The target is a thioredoxin domain-containing protein from Xanthomonadaceae.

Target sequence: MKRDAILTWGAIVVLGGLSAWLGWWLGQRALMPDEKPAPPGMVITEIGQPVPELVLPDLRSGEPVTVSGPGRTRLVNYWASWCGPCRKEMPVLDAYARQQGGNGVKVVGIALESPDEALAFLREVPVDFTLLVENPGPGDSSVQLGNRRGILPYTVLVDASGTLLATHYGAFPDPESVQAWVNSNAR

Starting minibinder: DPFLRILRRHIPQVIEFLRRKFAREAEENEEMEENGGQLISVHVGYKALDRLKDPNISEEEKEEALRFLRYYGFNEEEARAFYREYGLSPDQ

Modelled complex:
């Protein structure tokens, strides 16, 4: 009898805790903008699939840089100079990138704006990681890699084989949070 | 895309409708800035609307701007609201 009451109370506490956590978790997800359907003719890359062929111009040199395919594990961050949270995140990503060695995670920033706009910002807030540029639109690579909420900053993790490992909406507050996110999604 | 055809035929209404929507989103984004993101539509959407106002816009640029605005400007509810506000039919 006392054992049955303890087990009953234990089940009530666990179910209550799970219900509260679920309610909080669902509430957090409801605060984000809705995902839009894929643009006509576009296949959205799912986690675990190879990133489609992606070659973008280097922001400074204009030289083509391959983002897809085999290489270092890459943290690819989509940003723009008009995006307040992106501007605050740039030093965080630069600090994270500096903590990586030659065999560590490669940080790649993709500005979704004109080169002139991106370069104007970077004169004020210089960073040392790889910087590329792309015109924003329904068919831009951020959408292809799952940015269907249309939010900046948007970050993806690509492994050494070119496989999409993870996606992330919003700014990272510090380099430790970047490392934790990478560690939780690395294989 | 049937809705894209409707938008193409009613550009003044598209501009009026989406200008108000993007203005509301800009206000909401200021409140959501911490740890949130910013909607691409808050900035790039206004640029696309301004491109539609250019009397010298090419047909290719106009179509690109309309596809952008279709994608970032309308979900199912907003499309229905657009039809309702301007007395339009999906087939008309």
């Amino acid at each position: 009898m006392k054992r049955d009451a303890i087990l009953t109370w234990g089940a009530i506490v666990v179910l209550g805790g799970l219900s509260a956590w679920l309610g909080w978790w669902l509430g957090q997800r409801a605060l984000m903008p809705d995902e839009k359907p894929a643009p006509p003719g576009m296949v959205i890359t799912e986690i675990g699939q190879p990133v489609p062929e992606l070659v973008l111009p280097d922001l400074r040199s204009g030289e083509p840089v391959t983002v897809s395919g085999p290489g270092r594990t890459r943290l690819v961050n989509y940003w723009a100079s008009w995006c307040g949270p992106c501007r605050k995140e740039m030093p965080v990503l630069d600090a994270y990138a500096r903590q990586q060695g030659g065999n560590g995670v490669k940080v790649v920033g993709i500005a979704l704006e004109s080169p002139d706009e991106a370069l104007a910002f970077l004169r004020e807030v210089p960073v040392d990681f790889t910087l590329l540029v792309e015109n924003p639109g329904p068919g831009d690579s951020s959408v292809q890699l799952g940015n269907r909420r249309g939010i900046l900053p948007y970050t993806v993790l690509v492994d050494a084989s070119g496989t999409l490992l993870a996606t992330h909406y919003g700014a990272f507050p510090d380099p430790e949070s970047v490392q934790a996110w990478v560690n939780s999604n690395a294989r | 895309d049937p809705f894209l055809r409707i938008l193409r035929r009613h550009i003044p209404q598209v501009i009026e409708f989406l200008r108000r929507k993007f203005a509301r989103e800009a206000e909401e984004n200021e409140e959501m800035e911490e740890n949130g993101g910013q909607l691409i539509s808050v900035h790039v959407g206004y640029k696309a609307l301004d491109r539609l106002k250019d009397p010298n816009i090419s047909e290719e640029e106009k179509e690109e701007a309309l596809r952008f605005l279709r994608y970032y400007g309308f979900n199912e509810e907003e499309a229905r609201a657009f039809y309702r506000e301007y007395g339009l039919s999906p087939d008309q």

All structures and effects described here are computed predictions that no measurement has verified.

Following Asn35Ile and Tyr72Leu in the binder, the complex shows impaired predicted binding, and the variant cannot be placed reliably on the target. Asn35, in helix 2, has no stable contact to lose, whereas Tyr72, in helix 4, lies against target Lys36. Losing the tyrosine is the likelier cause, though the pair leaves this open. The starting design remains the incumbent.

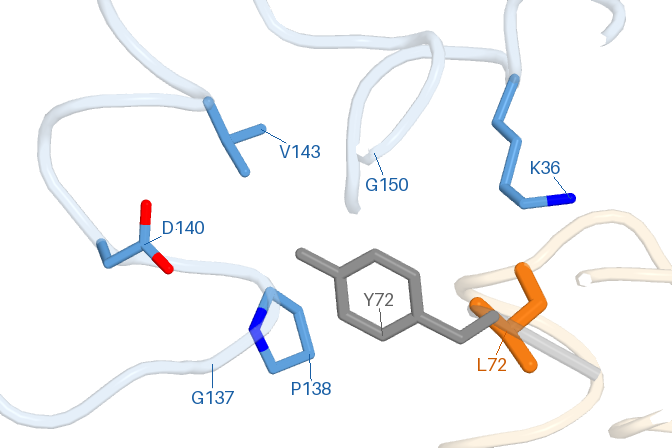
Tyr72Leu is overlaid on the earlier pose, with the old side chain gray, the new one orange, and target residues including Lys36, Gly137 and Pro138 blue. In every panel, a dashed line is a polar contact in that particular model; the text follows the consensus of the predictions, so the two can differ.

Upon mutation to Leu39His and Tyr71Phe, the complex is expected to form about as readily. Histidine keeps the binder loop's contact with target Pro33. In helix 4, the ring without its hydroxyl retains target Pro39 and Pro138 and trades Lys36 for Gly137 and Val143, suggesting that the hydroxyl is dispensable. Neither mutation is kept.

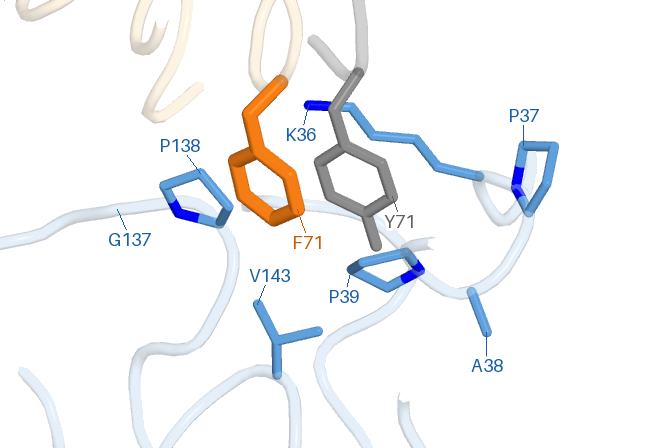
Tyr71Phe is shown with target Lys36, Pro39, Gly137, Pro138 and Val143.

Versus the incumbent, the Tyr72Arg variant is probably the weaker binder. No dependable pose emerges, but this step isolates position 72. An aromatic ring can rest along the hydrocarbon stem of target Lys36, while arginine plausibly fits less well and brings like charges together.

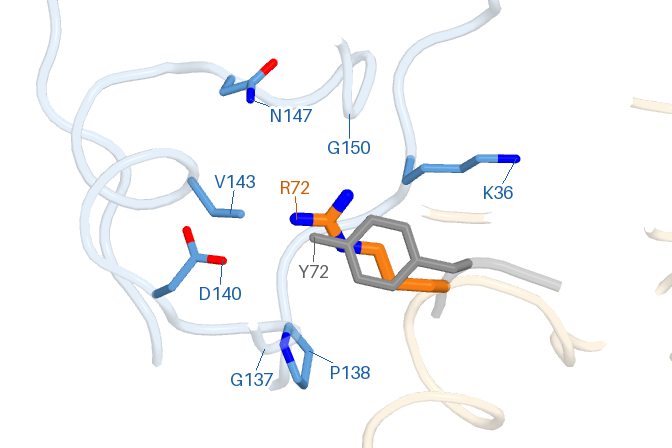
Tyr72Arg is shown with target Lys36, Asp140 and Asn147.

For Ile40His with Tyr72Glu, the predicted change in binding is a large decrease. Ile40, in helix 3, nestles against target Gly150 and Leu152 and makes a backbone hydrogen bond with Gly150. A polar histidine may suit that site poorly, but the variant's placement is uncertain and Tyr72 is lost too, so the damage cannot be apportioned.

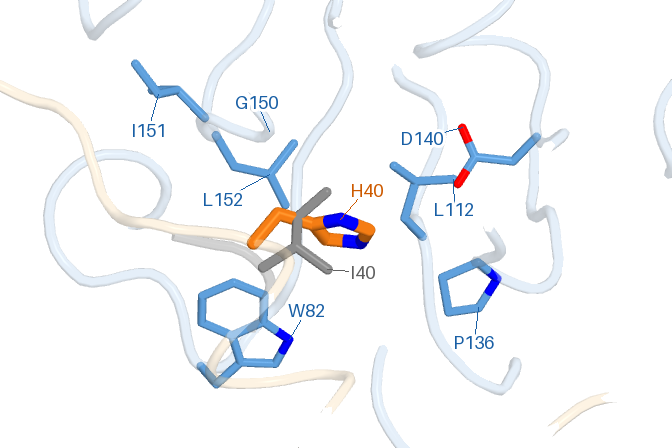
Ile40His is shown with target Trp82, Leu112, Gly150 and Leu152.

The next step is Glu33Thr, and modelled binding holds. In helix 2, the glutamate touches target Pro85 and forms a salt bridge with Lys88, while the shorter, neutral threonine makes no lasting contact. Those interactions therefore seem to contribute little. The incumbent stays.

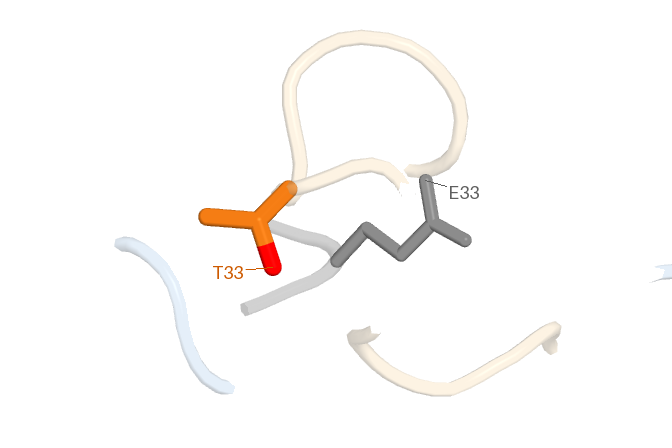
Glu33Thr is shown with the old binder overlaid on the new pose and no target residue near enough to draw.

Following Gly36Asp and Leu39Pro in the binder's loop, computed binding is essentially unchanged. Position 36 only grazes the target either way. Proline gives up the leucine's contact with target Pro33, while binder Asn35 gains a backbone hydrogen bond with target Ala171, which may compensate. The pair is not retained.

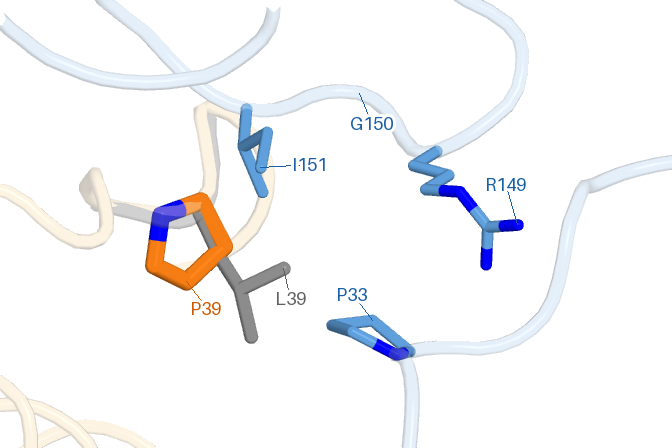
Leu39Pro is shown with target Pro33, Arg149, Gly150 and Ile151.

With Gly36Ile and Tyr72Gln, the complex is predicted to form far less readily. There is no trustworthy pose to inspect. Glutamine removes the ring beside target Lys36, and a branched side chain may crowd the loop where glycine skims target Pro85, Gly170 and Ala171. The earlier tolerance of aspartate, however, suggests that glycine itself is not required.

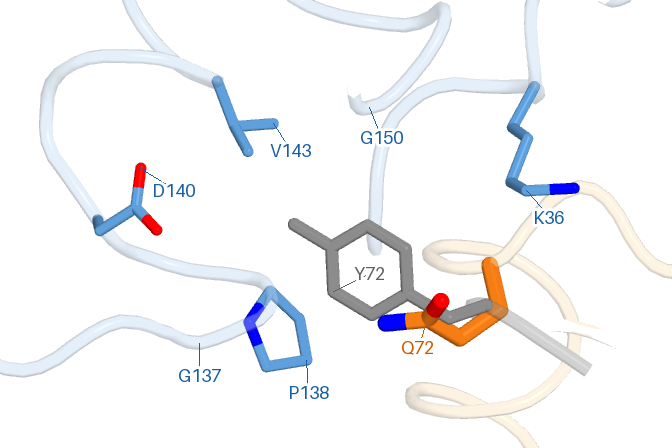
Tyr72Gln is overlaid on the earlier pose with target Lys36, Gly137 and Pro138.

Against the incumbent, the Leu39Ser variant is probably an equally good binder. Serine lets go of target Pro33 and merely brushes Trp82, Gly150 and Ile151. In this background the leucine's hydrophobic contact appears expendable, and the starting design stays in place.

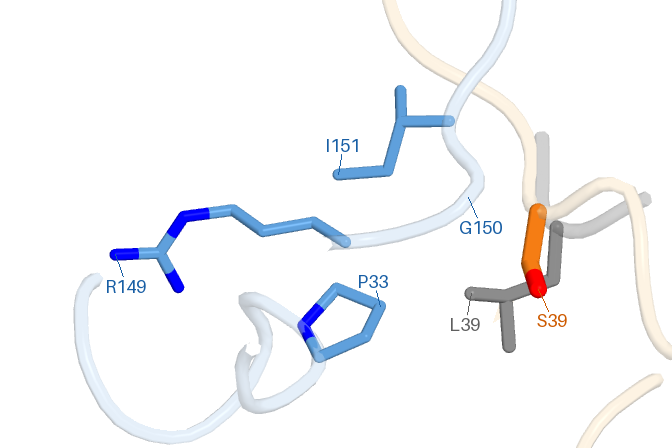
Leu39Ser is shown with target Pro33, Gly150 and Ile151.

For Gly37Glu with Tyr71Ala, the expected change in binding is negligible. Glutamate gives the loop a firmer contact with target Ile151, while alanine keeps target Pro138 but no longer reaches Lys36 or Pro39. Either the ring at 71 matters little or the two mutations offset each other. Neither carries forward.

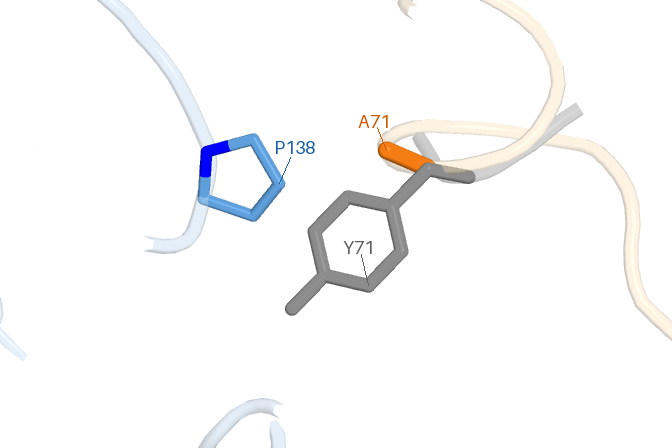
Tyr71Ala is shown with target Pro138, the old binder overlaid on the new pose.

The next mutation is Ala48Tyr, and predicted binding improves. Alanine at this helix 3 position has no consistent target contact, and tyrosine only just reaches target Pro136, while binder Glu33 slips away from target Pro85. These contacts do not explain the gain. The variant becomes the incumbent.

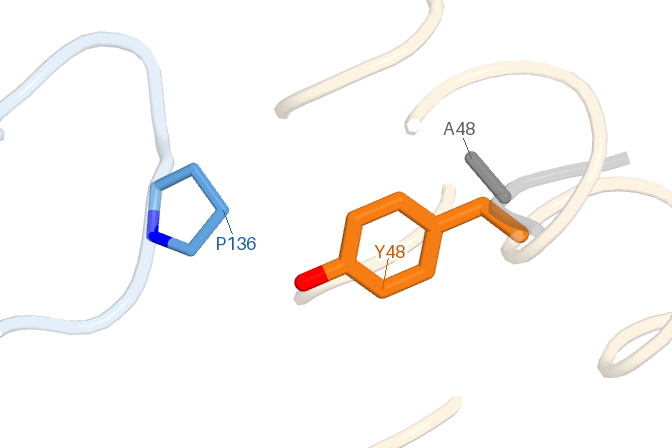
Ala48Tyr is shown with target Pro136.

Following Phe68Asp, the complex shows weaker modelled binding. The phenylalanine in helix 4 covers target Gly137, whereas aspartate meets Pro138. Binder Tyr72 also shifts from target Lys36 to Gly137, and binder Met32 loses target Pro33. A charge is plausibly a poor substitute for a ring against this glycine and proline surface, and Phe68 stays.

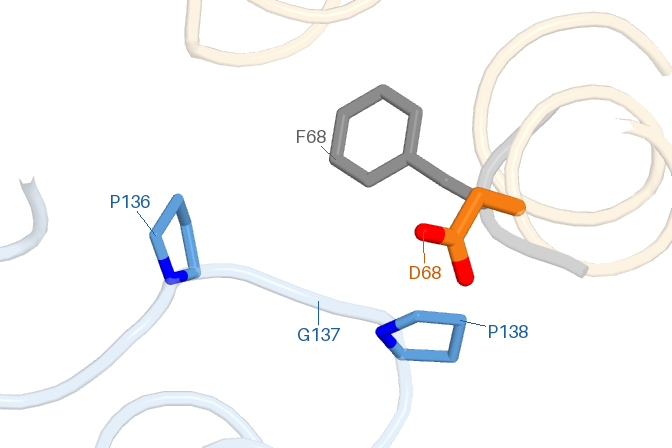
Phe68Asp is shown with target Pro136, Gly137 and Pro138.

Upon introducing Glu33Phe and Leu39Ile, the complex is expected to form less readily. Local contacts hardly change: position 33 still grazes target Pro85, and position 39 still meets target Pro33. Binder Gln38, however, loses its hydrogen bond to the backbone of target Gly84. The loop may be subtly displaced, though neither mutation can be singled out, and both are dropped.

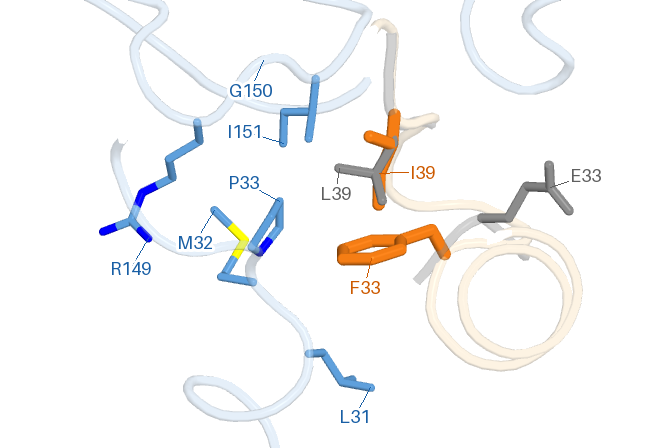
Leu39Ile and Glu33Phe are shown with target Leu31, Pro33, Gly150 and Ile151.

Versus the incumbent, the variant with Gln38Ser and Ile40Met is probably a much stronger binder. Methionine preserves the isoleucine's contacts with target Gly150 and Leu152, including the backbone hydrogen bond, and extends to Trp82 and Leu112. Serine surrenders the glutamine's contacts with target Cys83, Gly84 and Pro85 but keeps the backbone hydrogen bond with Leu152. A longer, flexible side chain filling a hydrophobic site is an attractive explanation, although the smaller residue at 38 may also help the loop settle. Both mutations join Ala48Tyr in the new incumbent.

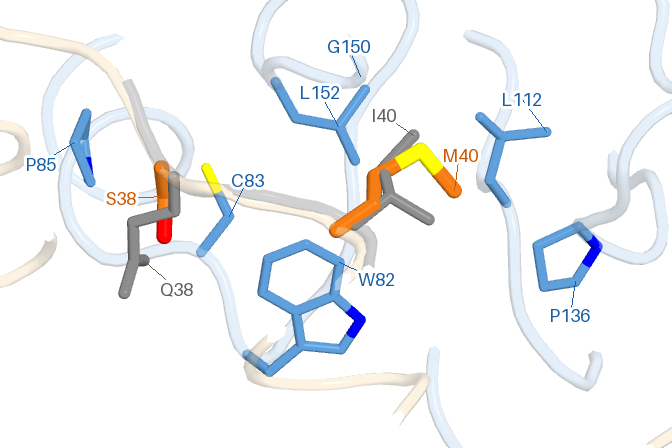
Ile40Met and Gln38Ser are shown with target Trp82, Cys83, Pro85, Leu112, Gly150 and Leu152.

For His43Tyr, the computed change in binding is a decrease. Either ring at this helix 3 position leans on target Trp82, and the variant even adds contacts elsewhere, such as binder Val44 with target Pro136. The contacts thus offer no clear reason for the loss. His43 stays.

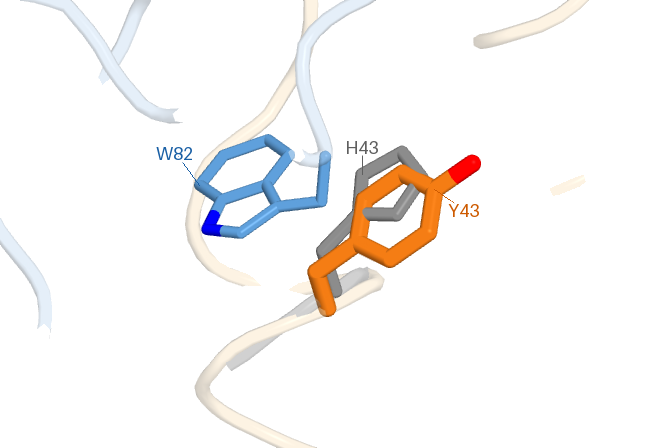
His43Tyr is shown with target Trp82.

Leu39Ser now returns on the current incumbent, and predicted binding worsens. As before, serine abandons target Pro33 and makes only glancing contact with Trp82 and Gly150. The mutation was neutral in the starting design, so the leucine may matter more now that both its neighbours have changed. Leu39 is kept.

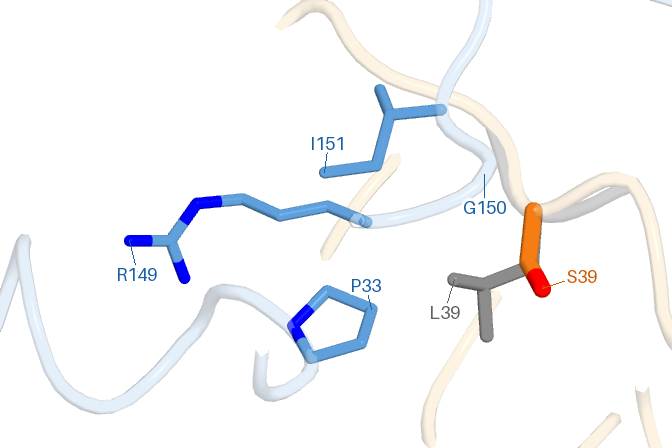
Leu39Ser is shown with target Pro33, Arg149, Gly150 and Ile151.

Following Gly37Glu and Ser38Gln, the complex shows impaired predicted binding. Glutamate again rests against target Ile151, and the restored glutamine touches target Trp82, Cys83 and Pro85 and regains its hydrogen bond to Gly84. The added contacts may come at the cost of crowding the loop beside binder Met40, but the two mutations are not separated here. The incumbent stands.

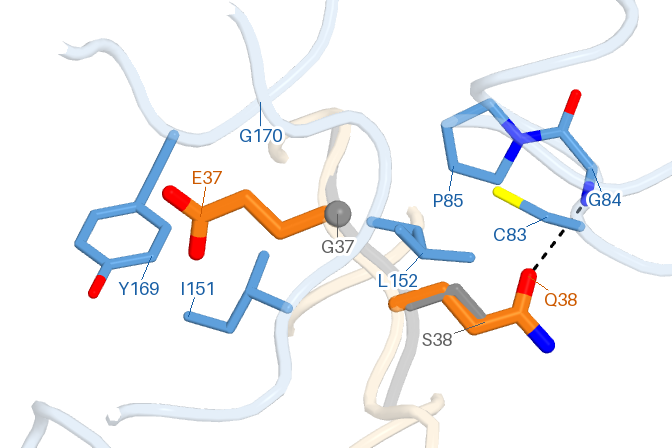
Ser38Gln and Gly37Glu are shown with target Cys83, Gly84, Pro85, Ile151 and Leu152.

The best design overall carries Gln38Ser, Ile40Met and Ala48Tyr. Its interface is modelled with confidence, and it is predicted to bind far better than the start.

Final minibinder: DPFLRILRRHIPQVIEFLRRKFAREAEENEEMEENGGSLMSVHVGYKYLDRLKDPNISEEEKEEALRFLRYYGFNEEEARAFYREYGLSPDQ

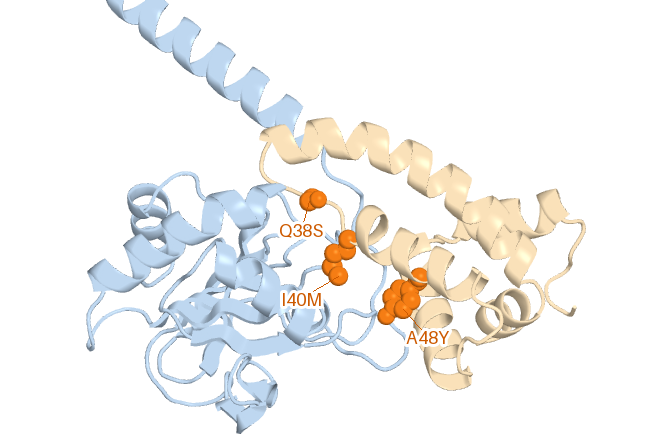
The whole final complex is shown with the target pale blue, the binder pale orange and the side chains changed from the start as orange spheres.

The predictions favor a binder whose backbone at positions 36, 38 and 40 hydrogen-bonds to target Ala171, Leu152 and Gly150, respectively. The best combination pairs a small serine at 38 with a long, hydrophobic methionine at 40 that reaches target Trp82 and Leu112. In that setting, they prefer leucine at 39 against target Pro33 and histidine over tyrosine at 43 against target Trp82. Tyrosine at 48 helps for unclear reasons, and the salt bridge from binder Lys47 to target Glu117 persists but is untested.

In helix 4, the predictions favor aromatic rings at 72, against target Lys36, and at 68, near target Gly137. Position 71 appears more forgiving, and position 33 can do without its salt bridge. They argue against removing the ring at 72, putting aspartate at 68, and enlarging 37 and 38 together, even when that adds contacts. A mutation tolerated in one background needs checking again once its neighbours change.